# Minibinder variants against a cyanobacterial BON domain-containing protein

The target is a BON domain-containing protein from Cyanobacteriota.

Target sequence: MGWLQRLFGMEKPQNAEVNPTPQSIAQTPSTNAAPTATQSIPPERLGLSGEYDQSGLAKRVALAFDEDPQLDDVNTLWVAQTGSTVVLKGKVPSQEILNKMISVARSVNGTTDVDTNQATIG

Starting binder sequence: SDLSEEDIRQLYNLAEAFEDESPEIRRRAEYLKRLLREGASAEEIIRALHAFIDALNKKGIYVEPPLKPN

Predicted structure:
């Protein structure tokens, strides 16, 4: 097990899911609009365990890559998010793998766009 | 330090990939890159990395390498 995995919190929660059921949140401020009724978590802020997480989309996309046997050995690509846009930066082994990563990222709840402008075939 | 040359290269590439995301992120990236060039202790490099990642996360930028399946 590599030290990079330790640094990025590789101890996944036991209930980590790519598309978990949102936890019930009676007073969640979504962007500080504070409705008093039960509210849903915005899809891009849904964390690995169904909690509110500002970077939940990126974590769930990274998990989805991790669970895919064609993608789980790509270690030169970094997953990021800005809002609901997933950004892939780095090198991928082939266009086929990149196409698969785009498809997987788009399948994660909350993704509205996948930006690969800084992803290169290498 | 206990870091391999490949680990150092990967961290340097990470810092460069995201350094332009904000002034705070750039400062953290530059510091991390300096420590990597100087061969600082793994402990100091890890602290700088965590600060860099935290700055990214505050901007909604979450970075994680793919992990192996079970």
């Amino acid at each position: 097990m590599g030290w990079l995995q330790r640094l990025f919190g590789m101890e996944k929660p036991q209930n980590a899911e790519v598309n978990p059921t949102p936890q019930s949140i009676a007073q969640t401020p979504s962007t500080n609009a504070a409705p008093t009724a039960t509210q849903s978590i915005p899809p891009e802020r849904l964390g690995l365990s169904g909690e509110y997480d500002q970077s939940g989309l990126a974590k769930r996309v990274a998990l989805a890559f991790d669970e895919d046997p064609q993608l789980d050995d790509v270690n030169t690509l970094w997953v990021a998010q800005t809002g609901s846009t997933v950004v892939l930066k780095g090198k991928v082994p082939s266009q086929e793998i990149l196409n698969k990563m785009i498809s997987v990222a788009r399948s994660v709840n909350g993704t509205t766009d996948v930006d690969t402008n800084q992803a290169t075939i290498g | 330090s206990d870091l391999s040359e490949e680990d150092i290269r990967q961290l340097y590439n990470l810092a460069e990939a995201f350094e332009d995301e904000s002034p705070e992120i750039r400062r953290r990236a530059e510091y991390l890159k300096r420590l990597l060039r100087e061969g600082a202790s793994a402990e100091e490099i890890i602290r700088a990395l965590h600060a860099f990642i935290d700055a990214l996360n505050k901007k909604g930028i979450y970075v994680e390498p793919p992990l192996k399946p079970n």

All structures and binding changes described here are computed predictions, not measurements.

## 1. Phe18 to Gln, His50 to Phe, Ile53 to Leu

The likely effect of substituting binder Phe18 to Gln, His50 to Phe and Ile53 to Leu is that predicted binding falls below that of the starting design. Originally, Phe18 in the first helix rests against target Trp78, Ala80 and Lys89, while His50 and Ile53 in the third helix meet target Leu7 and Phe8, respectively. The variant cannot be placed reliably on the target. Losing the aromatic ring at 18 may matter, but the three effects cannot be separated. The starting design remains the best so far.

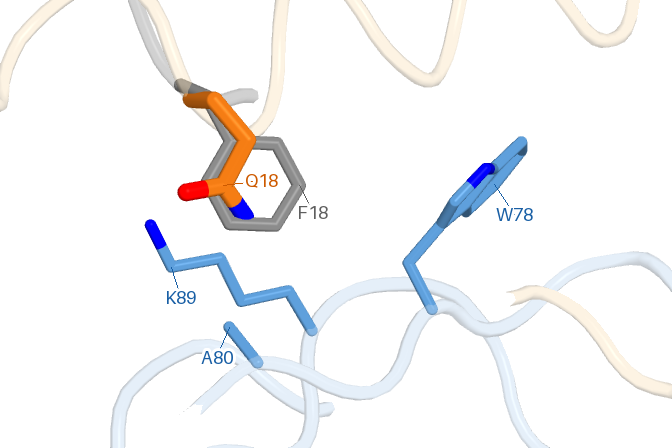
Phe18 to Gln beside target Trp78, Ala80 and Lys89, with the old side chain gray, the new one orange and target residues blue. The close-ups each come from a single predicted structure, whose polar contacts are dashed; the text goes by what most predictions agree on, which may be fewer bonds.

## 2. Leu67 to Val

Leu67 to Val on the binder leaves predicted binding about flat. Both side chains lie against target Asp66, and neither can complement its negative charge, which may explain why shortening this loop residue matters little. Leu67 stays.

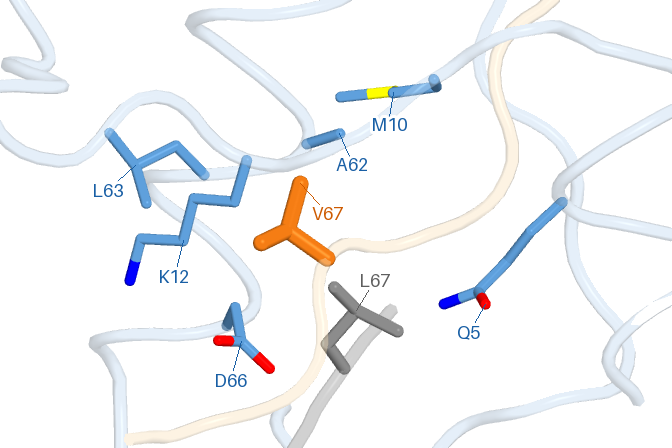
Leu67 to Val, with target Met10, Ala62, Leu63 and Asp66 among the residues drawn.

## 3. Leu3 to Ile, Leu14 to Ile

Grafting Leu3 to Ile and Leu14 to Ile onto the best design so far leaves its modelled grip essentially unchanged. Position 3, in the binder's opening loop, still touches target Trp3, and position 14, in the first helix, still touches target Trp78. Both swaps preserve size and hydrophobicity. New contacts elsewhere, including binder Ile46 with target Trp3, bring no net benefit, and neither substitution is kept.

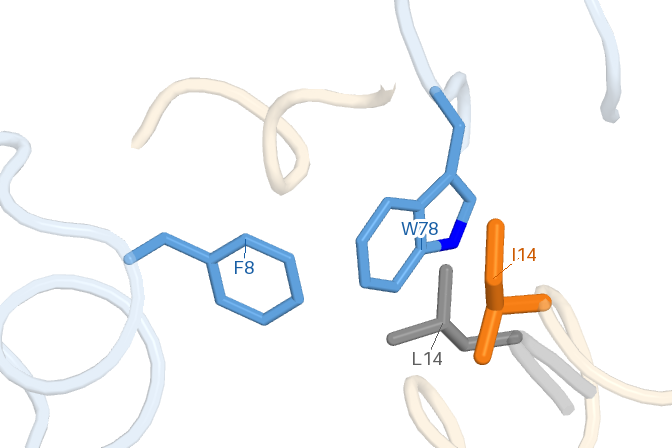
Leu14 to Ile beside target Phe8 and Trp78.

## 4. Glu21 to Leu, Ile46 to Leu, Pro65 to Met

The variant with Glu21 to Leu, Ile46 to Leu and Pro65 to Met is predicted to bind about as strongly as the best design so far. Binder position 21, in a loop, gives up its salt bridge to target Lys89, while Leu46 in the third helix makes fuller contact with target Leu7. Loop position 65 keeps target Trp78 but exchanges Phe8 for Leu4. Gains and losses may cancel. None is carried forward.

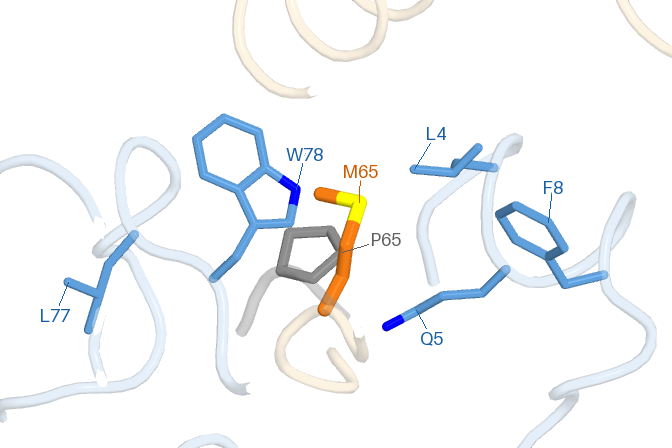
Pro65 to Met among target Leu4, Gln5, Phe8, Leu77 and Trp78.

## 5. Leu14 to Phe, Glu64 to Val, Leu67 to Lys

With Leu14 to Phe, Glu64 to Val and Leu67 to Lys, predicted binding improves. Where the binder's Leu14 touched only target Trp78, Phe14 also reaches Phe8, linking aromatic residues from the target's first helix and its sheet.

In the binder's strand, Glu64 touched only target Ala62. Val64 nestles among target Met10, Ala58, Lys59 and Ala62 and forms a backbone hydrogen bond with Val79. Valine favors strands and plausibly suits this largely nonpolar site better than a carboxylate. Lys67 brings a positive charge beside target Asp66 and hydrogen-bonds to the backbone of target Asp72. The credit cannot be divided, and all three substitutions enter the best design so far.

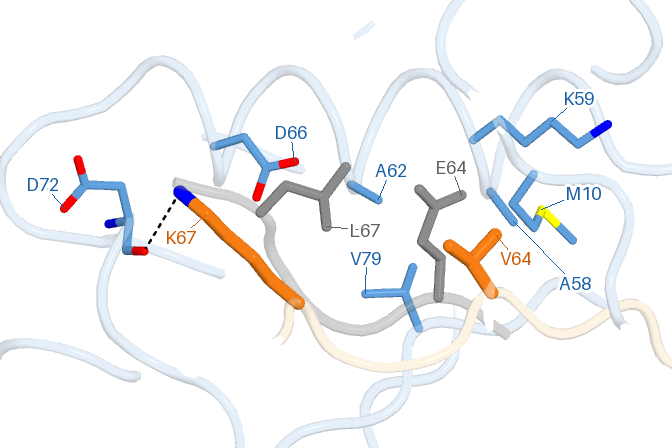
Glu64 to Val and Leu67 to Lys, with target Met10, Ala58, Lys59, Ala62, Asp66, Asp72 and Val79.

## 6. Pro65 to Trp

The computed effect of Pro65 to Trp on binding is unfavorable. The binder's proline sits among target Gln5, Phe8, Met10 and Trp78. Tryptophan trades Gln5 for Leu4 and keeps the rest, while binder Asp7 shifts from target Trp3 to Leu4. The larger ring may disturb a site suited to a compact, rigid residue. Pro65 stays.

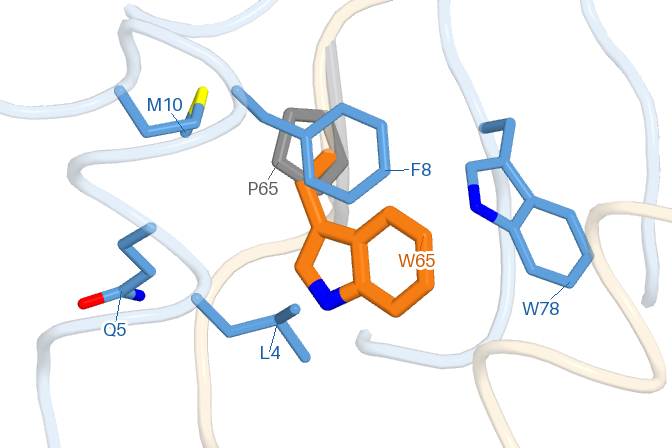
Pro65 to Trp among target Leu4, Gln5, Phe8, Met10 and Trp78.

## 7. Phe18 to Leu

Phe18 to Leu is expected to weaken binding. The binder's phenylalanine covers target Trp78, Ala80 and Lys89, whereas leucine reaches only Lys89. The salt bridge from binder Glu21 to that lysine also disappears, as does the contact of binder Val63 with target Ala80. Hydrophobicity alone seems insufficient on this face of the sheet, where a broad ring may be needed. Phe18 is retained.

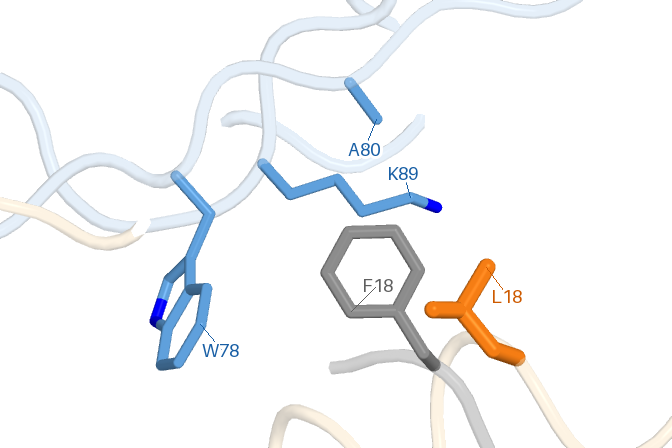
Phe18 to Leu beside target Trp78, Ala80 and Lys89.

## 8. Phe14 to Gln, Glu21 to Gly, Ile61 to Val

Phe14 to Gln, Glu21 to Gly and Ile61 to Val on the binder send predicted binding far below that of the best design so far. No dependable bound structure emerges, so the new contacts are unknown. The substitutions remove the ring between target Phe8 and Trp78, delete the charge paired with target Lys89, and shorten a loop residue touching target Thr82. A polar amide at the aromatic site is a plausible cause, but it is not isolated. All three are discarded.

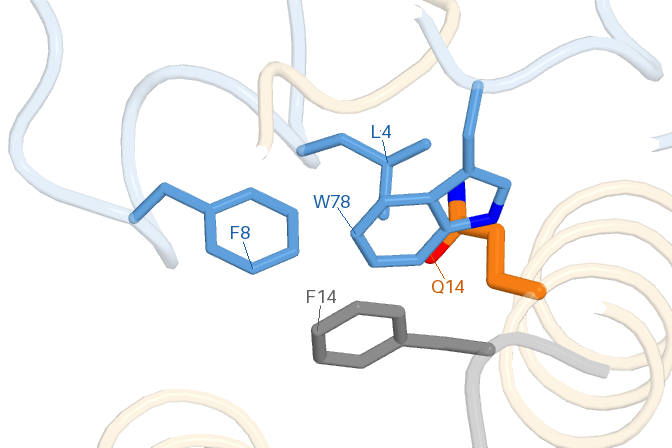
Phe14 to Gln near target Leu4, Phe8 and Trp78.

## 9. Pro66 to Arg, Pro69 to Gln

Adding Pro66 to Arg and Pro69 to Gln in the binder's tail leaves its modelled grip about the same. Pro66 lies against target Asn75, Leu77 and Trp78. Arginine instead touches target Phe65, forms a salt bridge with Asp66 and hydrogen-bonds to the backbone of Leu71 and Val74. Position 69 loses a marginal contact with target Asn75. The new polar bonds may only repay the lost packing and rigidity. Both prolines stay.

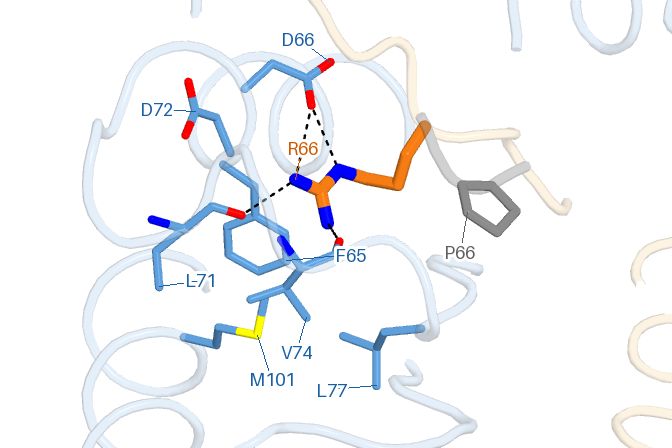
Pro66 to Arg, with target Phe65, Asp66, Leu71, Val74 and Leu77 among the residues drawn.

## 10. Leu3 to Pro

The Leu3 to Pro variant is predicted to bind more strongly than the best design so far. Like leucine and isoleucine, proline at this binder position touches target Trp3. Binder Ser1 gains a backbone hydrogen bond to that tryptophan, while binder Asp7 loses its hydrogen bond to it. The contacts alone hardly explain the gain, though proline may stiffen the opening loop in a useful shape. Pro3 is carried forward.

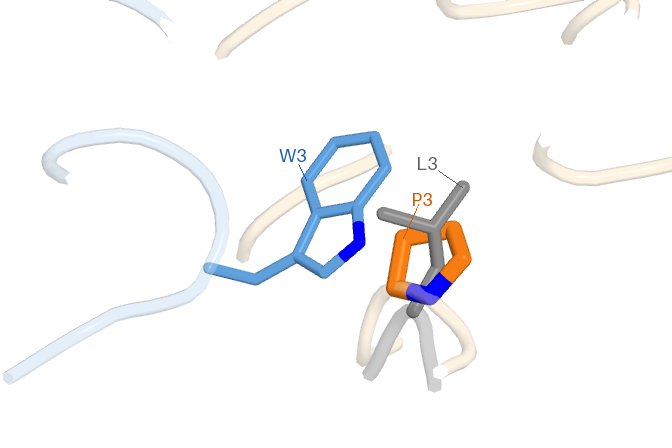
Leu3 to Pro beside target Trp3.

## 11. Ala17 to Leu

With Ala17 to Leu, predicted binding improves greatly. Alanine, in the binder's first helix, already touches target Lys89 and shares a backbone hydrogen bond with it. Leucine keeps both interactions and adds a backbone hydrogen bond with target Gln118. That modest change does not fully account for so large a gain. The longer side chain may also cover the hydrocarbon stem of Lys89 better. Leu17 joins the best design so far.

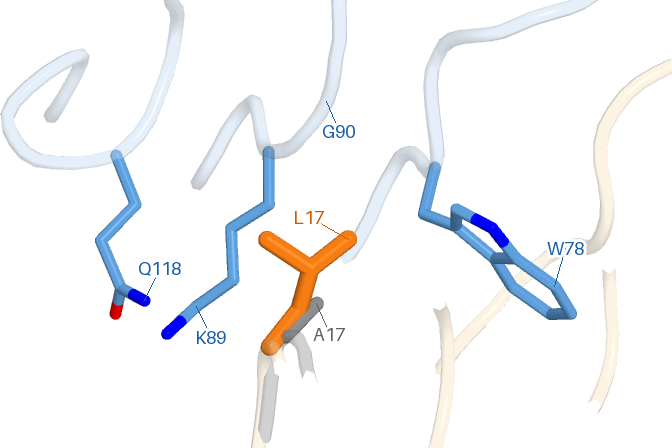
Ala17 to Leu near target Trp78, Lys89, Gly90 and Gln118.

## 12. Lys68 to Pro

The computed effect of Lys68 to Pro on binding is negligible. This residue in the binder's tail moves from target Gly2 to Gln5, apparently exchanging one peripheral contact for another of similar value. Lys68 remains in the best design so far.

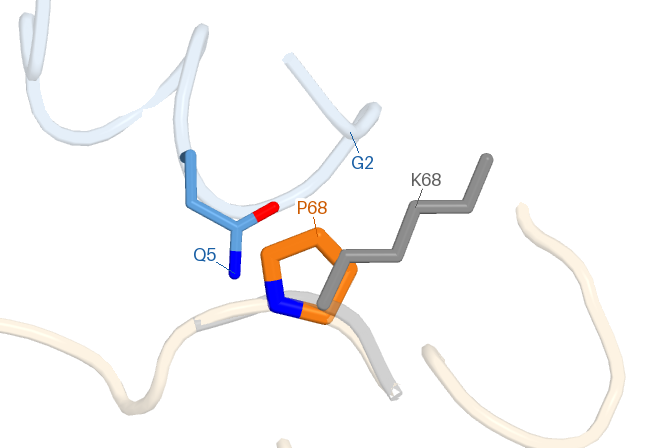
Lys68 to Pro beside target Gly2 and Gln5.

## 13. Asp7 to Arg, Phe14 to Met, Leu49 to Val

The likely effect of Asp7 to Arg, Phe14 to Met and Leu49 to Val is a drop in predicted binding. The binder sits differently against the target's first helix. Binder position 7 moves from target Trp3 to Phe8, and position 14 keeps target Trp78 but trades Phe8 for Trp3. Position 49, in the third helix, leaves target Leu7 and Phe8 for Trp3 and Leu4. Binder Ser1 and Pro3 both lose hold of target Trp3. The rearranged fit appears poorer, though no single substitution can be blamed, and none is kept.

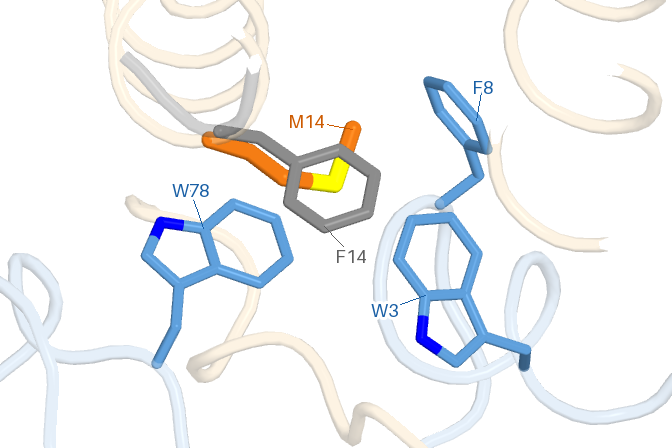
Phe14 to Met near target Trp3, Phe8 and Trp78.

## 14. Pro65 to Met

Pro65 to Met, now alone on the binder, lowers predicted binding. Both residues touch target Leu4, Gln5, Phe8, Met10 and Trp78, but neighboring binder Pro66 loses a backbone hydrogen bond with target Gln5. As with tryptophan, giving up proline's backbone constraint may be the cost. In variant 4, the other substitutions or the earlier background could have hidden it. Pro65 stays.

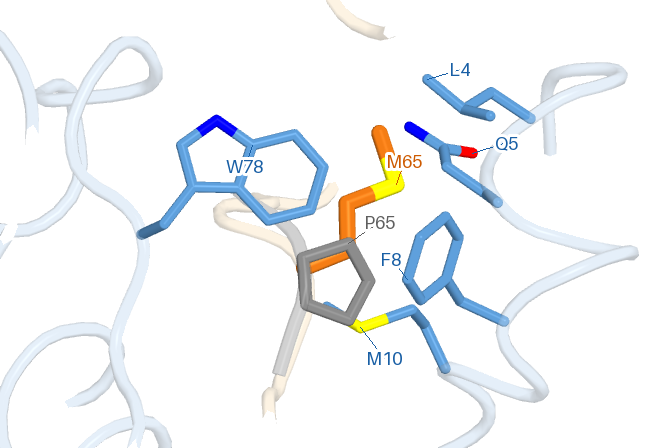
Pro65 to Met among target Leu4, Gln5, Phe8, Met10 and Trp78.

## 15. Phe14 to Leu, Val64 to Met, Lys67 to Leu

Grafting Phe14 to Leu, Val64 to Met and Lys67 to Leu onto the best design so far sharply loosens its modelled grip. Binder Leu14 keeps target Trp78 but loses Phe8, while Met64 preserves valine's contacts. Binder Leu67 lies against target Met10, Ala62, Leu63 and Asp66, but lacks lysine's salt bridge to Asp66 and hydrogen bond to the Asp72 backbone. Binder Leu17 also loses its bond with target Gln118. The losses at 14 and 67 are plausible causes, although Met64 cannot be cleared. All three are dropped.

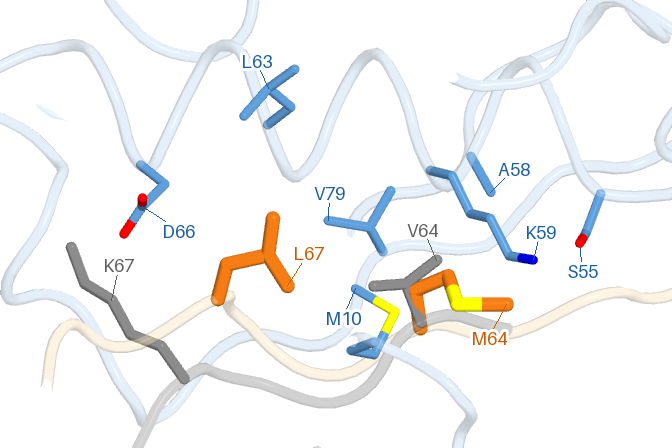
Val64 to Met and Lys67 to Leu, with target Met10, Ala58, Lys59, Leu63, Asp66 and Val79 among the residues drawn.

## 16. Glu6 to Trp, Lys68 to Pro

The variant with Glu6 to Trp and Lys68 to Pro is predicted to bind more strongly than the best design so far. Glu6, in the binder's first helix, has no lasting target contact, whereas tryptophan reaches target Leu4 and Asn75. Pro68 again moves from target Gly2 to Gln5. Hydrogen bonds also shift: binder Ser1 and Lys67 gain bonds with target Arg6 and Asn75, respectively, while binder Gln10 and Pro66 lose theirs with target Asn75 and Gln5. Since Pro68 alone changed little, the added surface of Trp6 probably supplies the gain, at least alongside Pro68. Both are carried forward.

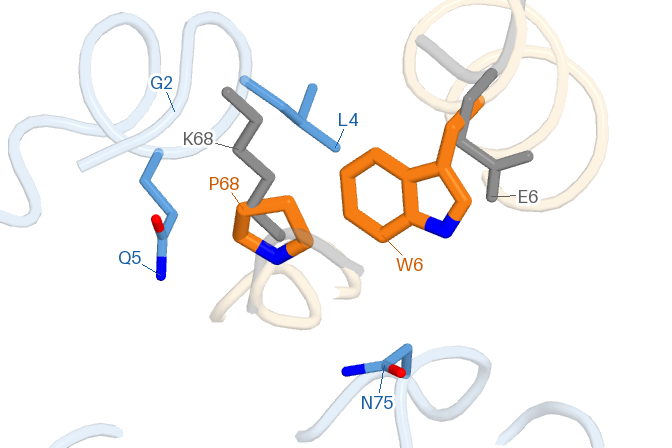
Lys68 to Pro and Glu6 to Trp, with target Gly2, Leu4, Gln5 and Asn75.

## 17. Phe18 to Trp

With Phe18 to Trp, predicted binding is essentially unaffected. The binder's phenylalanine here touches target Ala80 and Lys89, and tryptophan adds Trp78. However, binder Leu17 loses its hydrogen bond with target Gln118, and binder Pro68 parts from target Gln5. Either aromatic ring seems adequate where leucine was not. Phe18 stays.

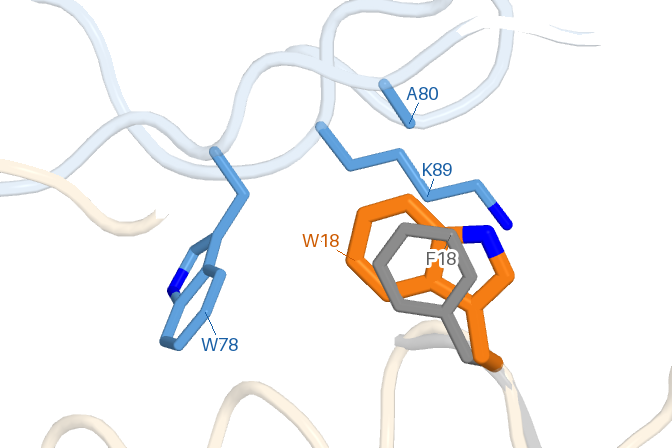
Phe18 to Trp beside target Trp78, Ala80 and Lys89.

## The final design

The best design overall is variant 16, predicted to bind far better than the start and with a confidently modelled interface. It carries Leu3 to Pro, Glu6 to Trp, Leu14 to Phe, Ala17 to Leu, Glu64 to Val, Leu67 to Lys and Lys68 to Pro.

Final binder sequence: SDPSEWDIRQLYNFAELFEDESPEIRRRAEYLKRLLREGASAEEIIRALHAFIDALNKKGIYVVPPKPPN

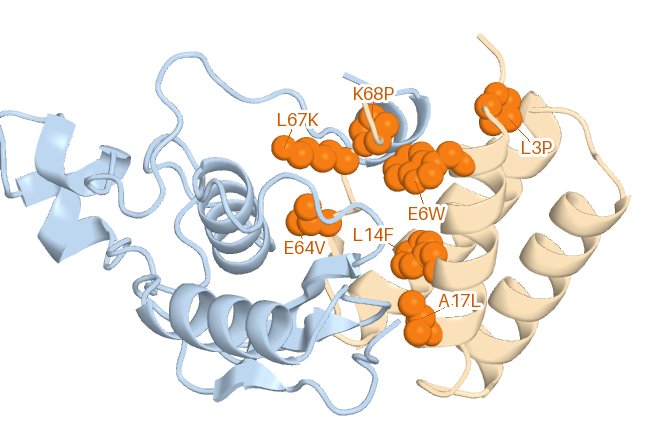
The final complex, with the target pale blue, the binder pale orange and side chains that differ from the start as orange spheres.

## What this target wants from a binder

The predictions favor nonpolar cover for the target's first helix. Binder Pro3, Trp6, Leu11, Ile46, Leu49 and Ile53 together enclose target Trp3, Leu4, Leu7 and Phe8, while binder Phe14 bridges target Phe8 and Trp78. Near target Ala80 and Lys89, they favor an aromatic ring at binder position 18 and leucine over alanine at 17, the largest gain from a single substitution. Binder Glu21 pairs with target Lys89, though it is not shown to be essential.

The predictions also favor a binder strand along the edge of the target's sheet, with Tyr62 and Val64 bonding through their backbones to target Gln81 and Val79. Beyond it, they favor a compact, rigid Pro65 and a positive Lys67 near target Asp66 and Asp72. Support for Phe14, Val64 and Lys67 comes only from combined substitutions, and binder positions 66, 68 and 69 appear more tolerant.

The changes to avoid, by these predictions, are replacing binder Pro65 with a larger residue, removing the ring at 18 and, less certainly, removing the ring at 14 or the charge at 67.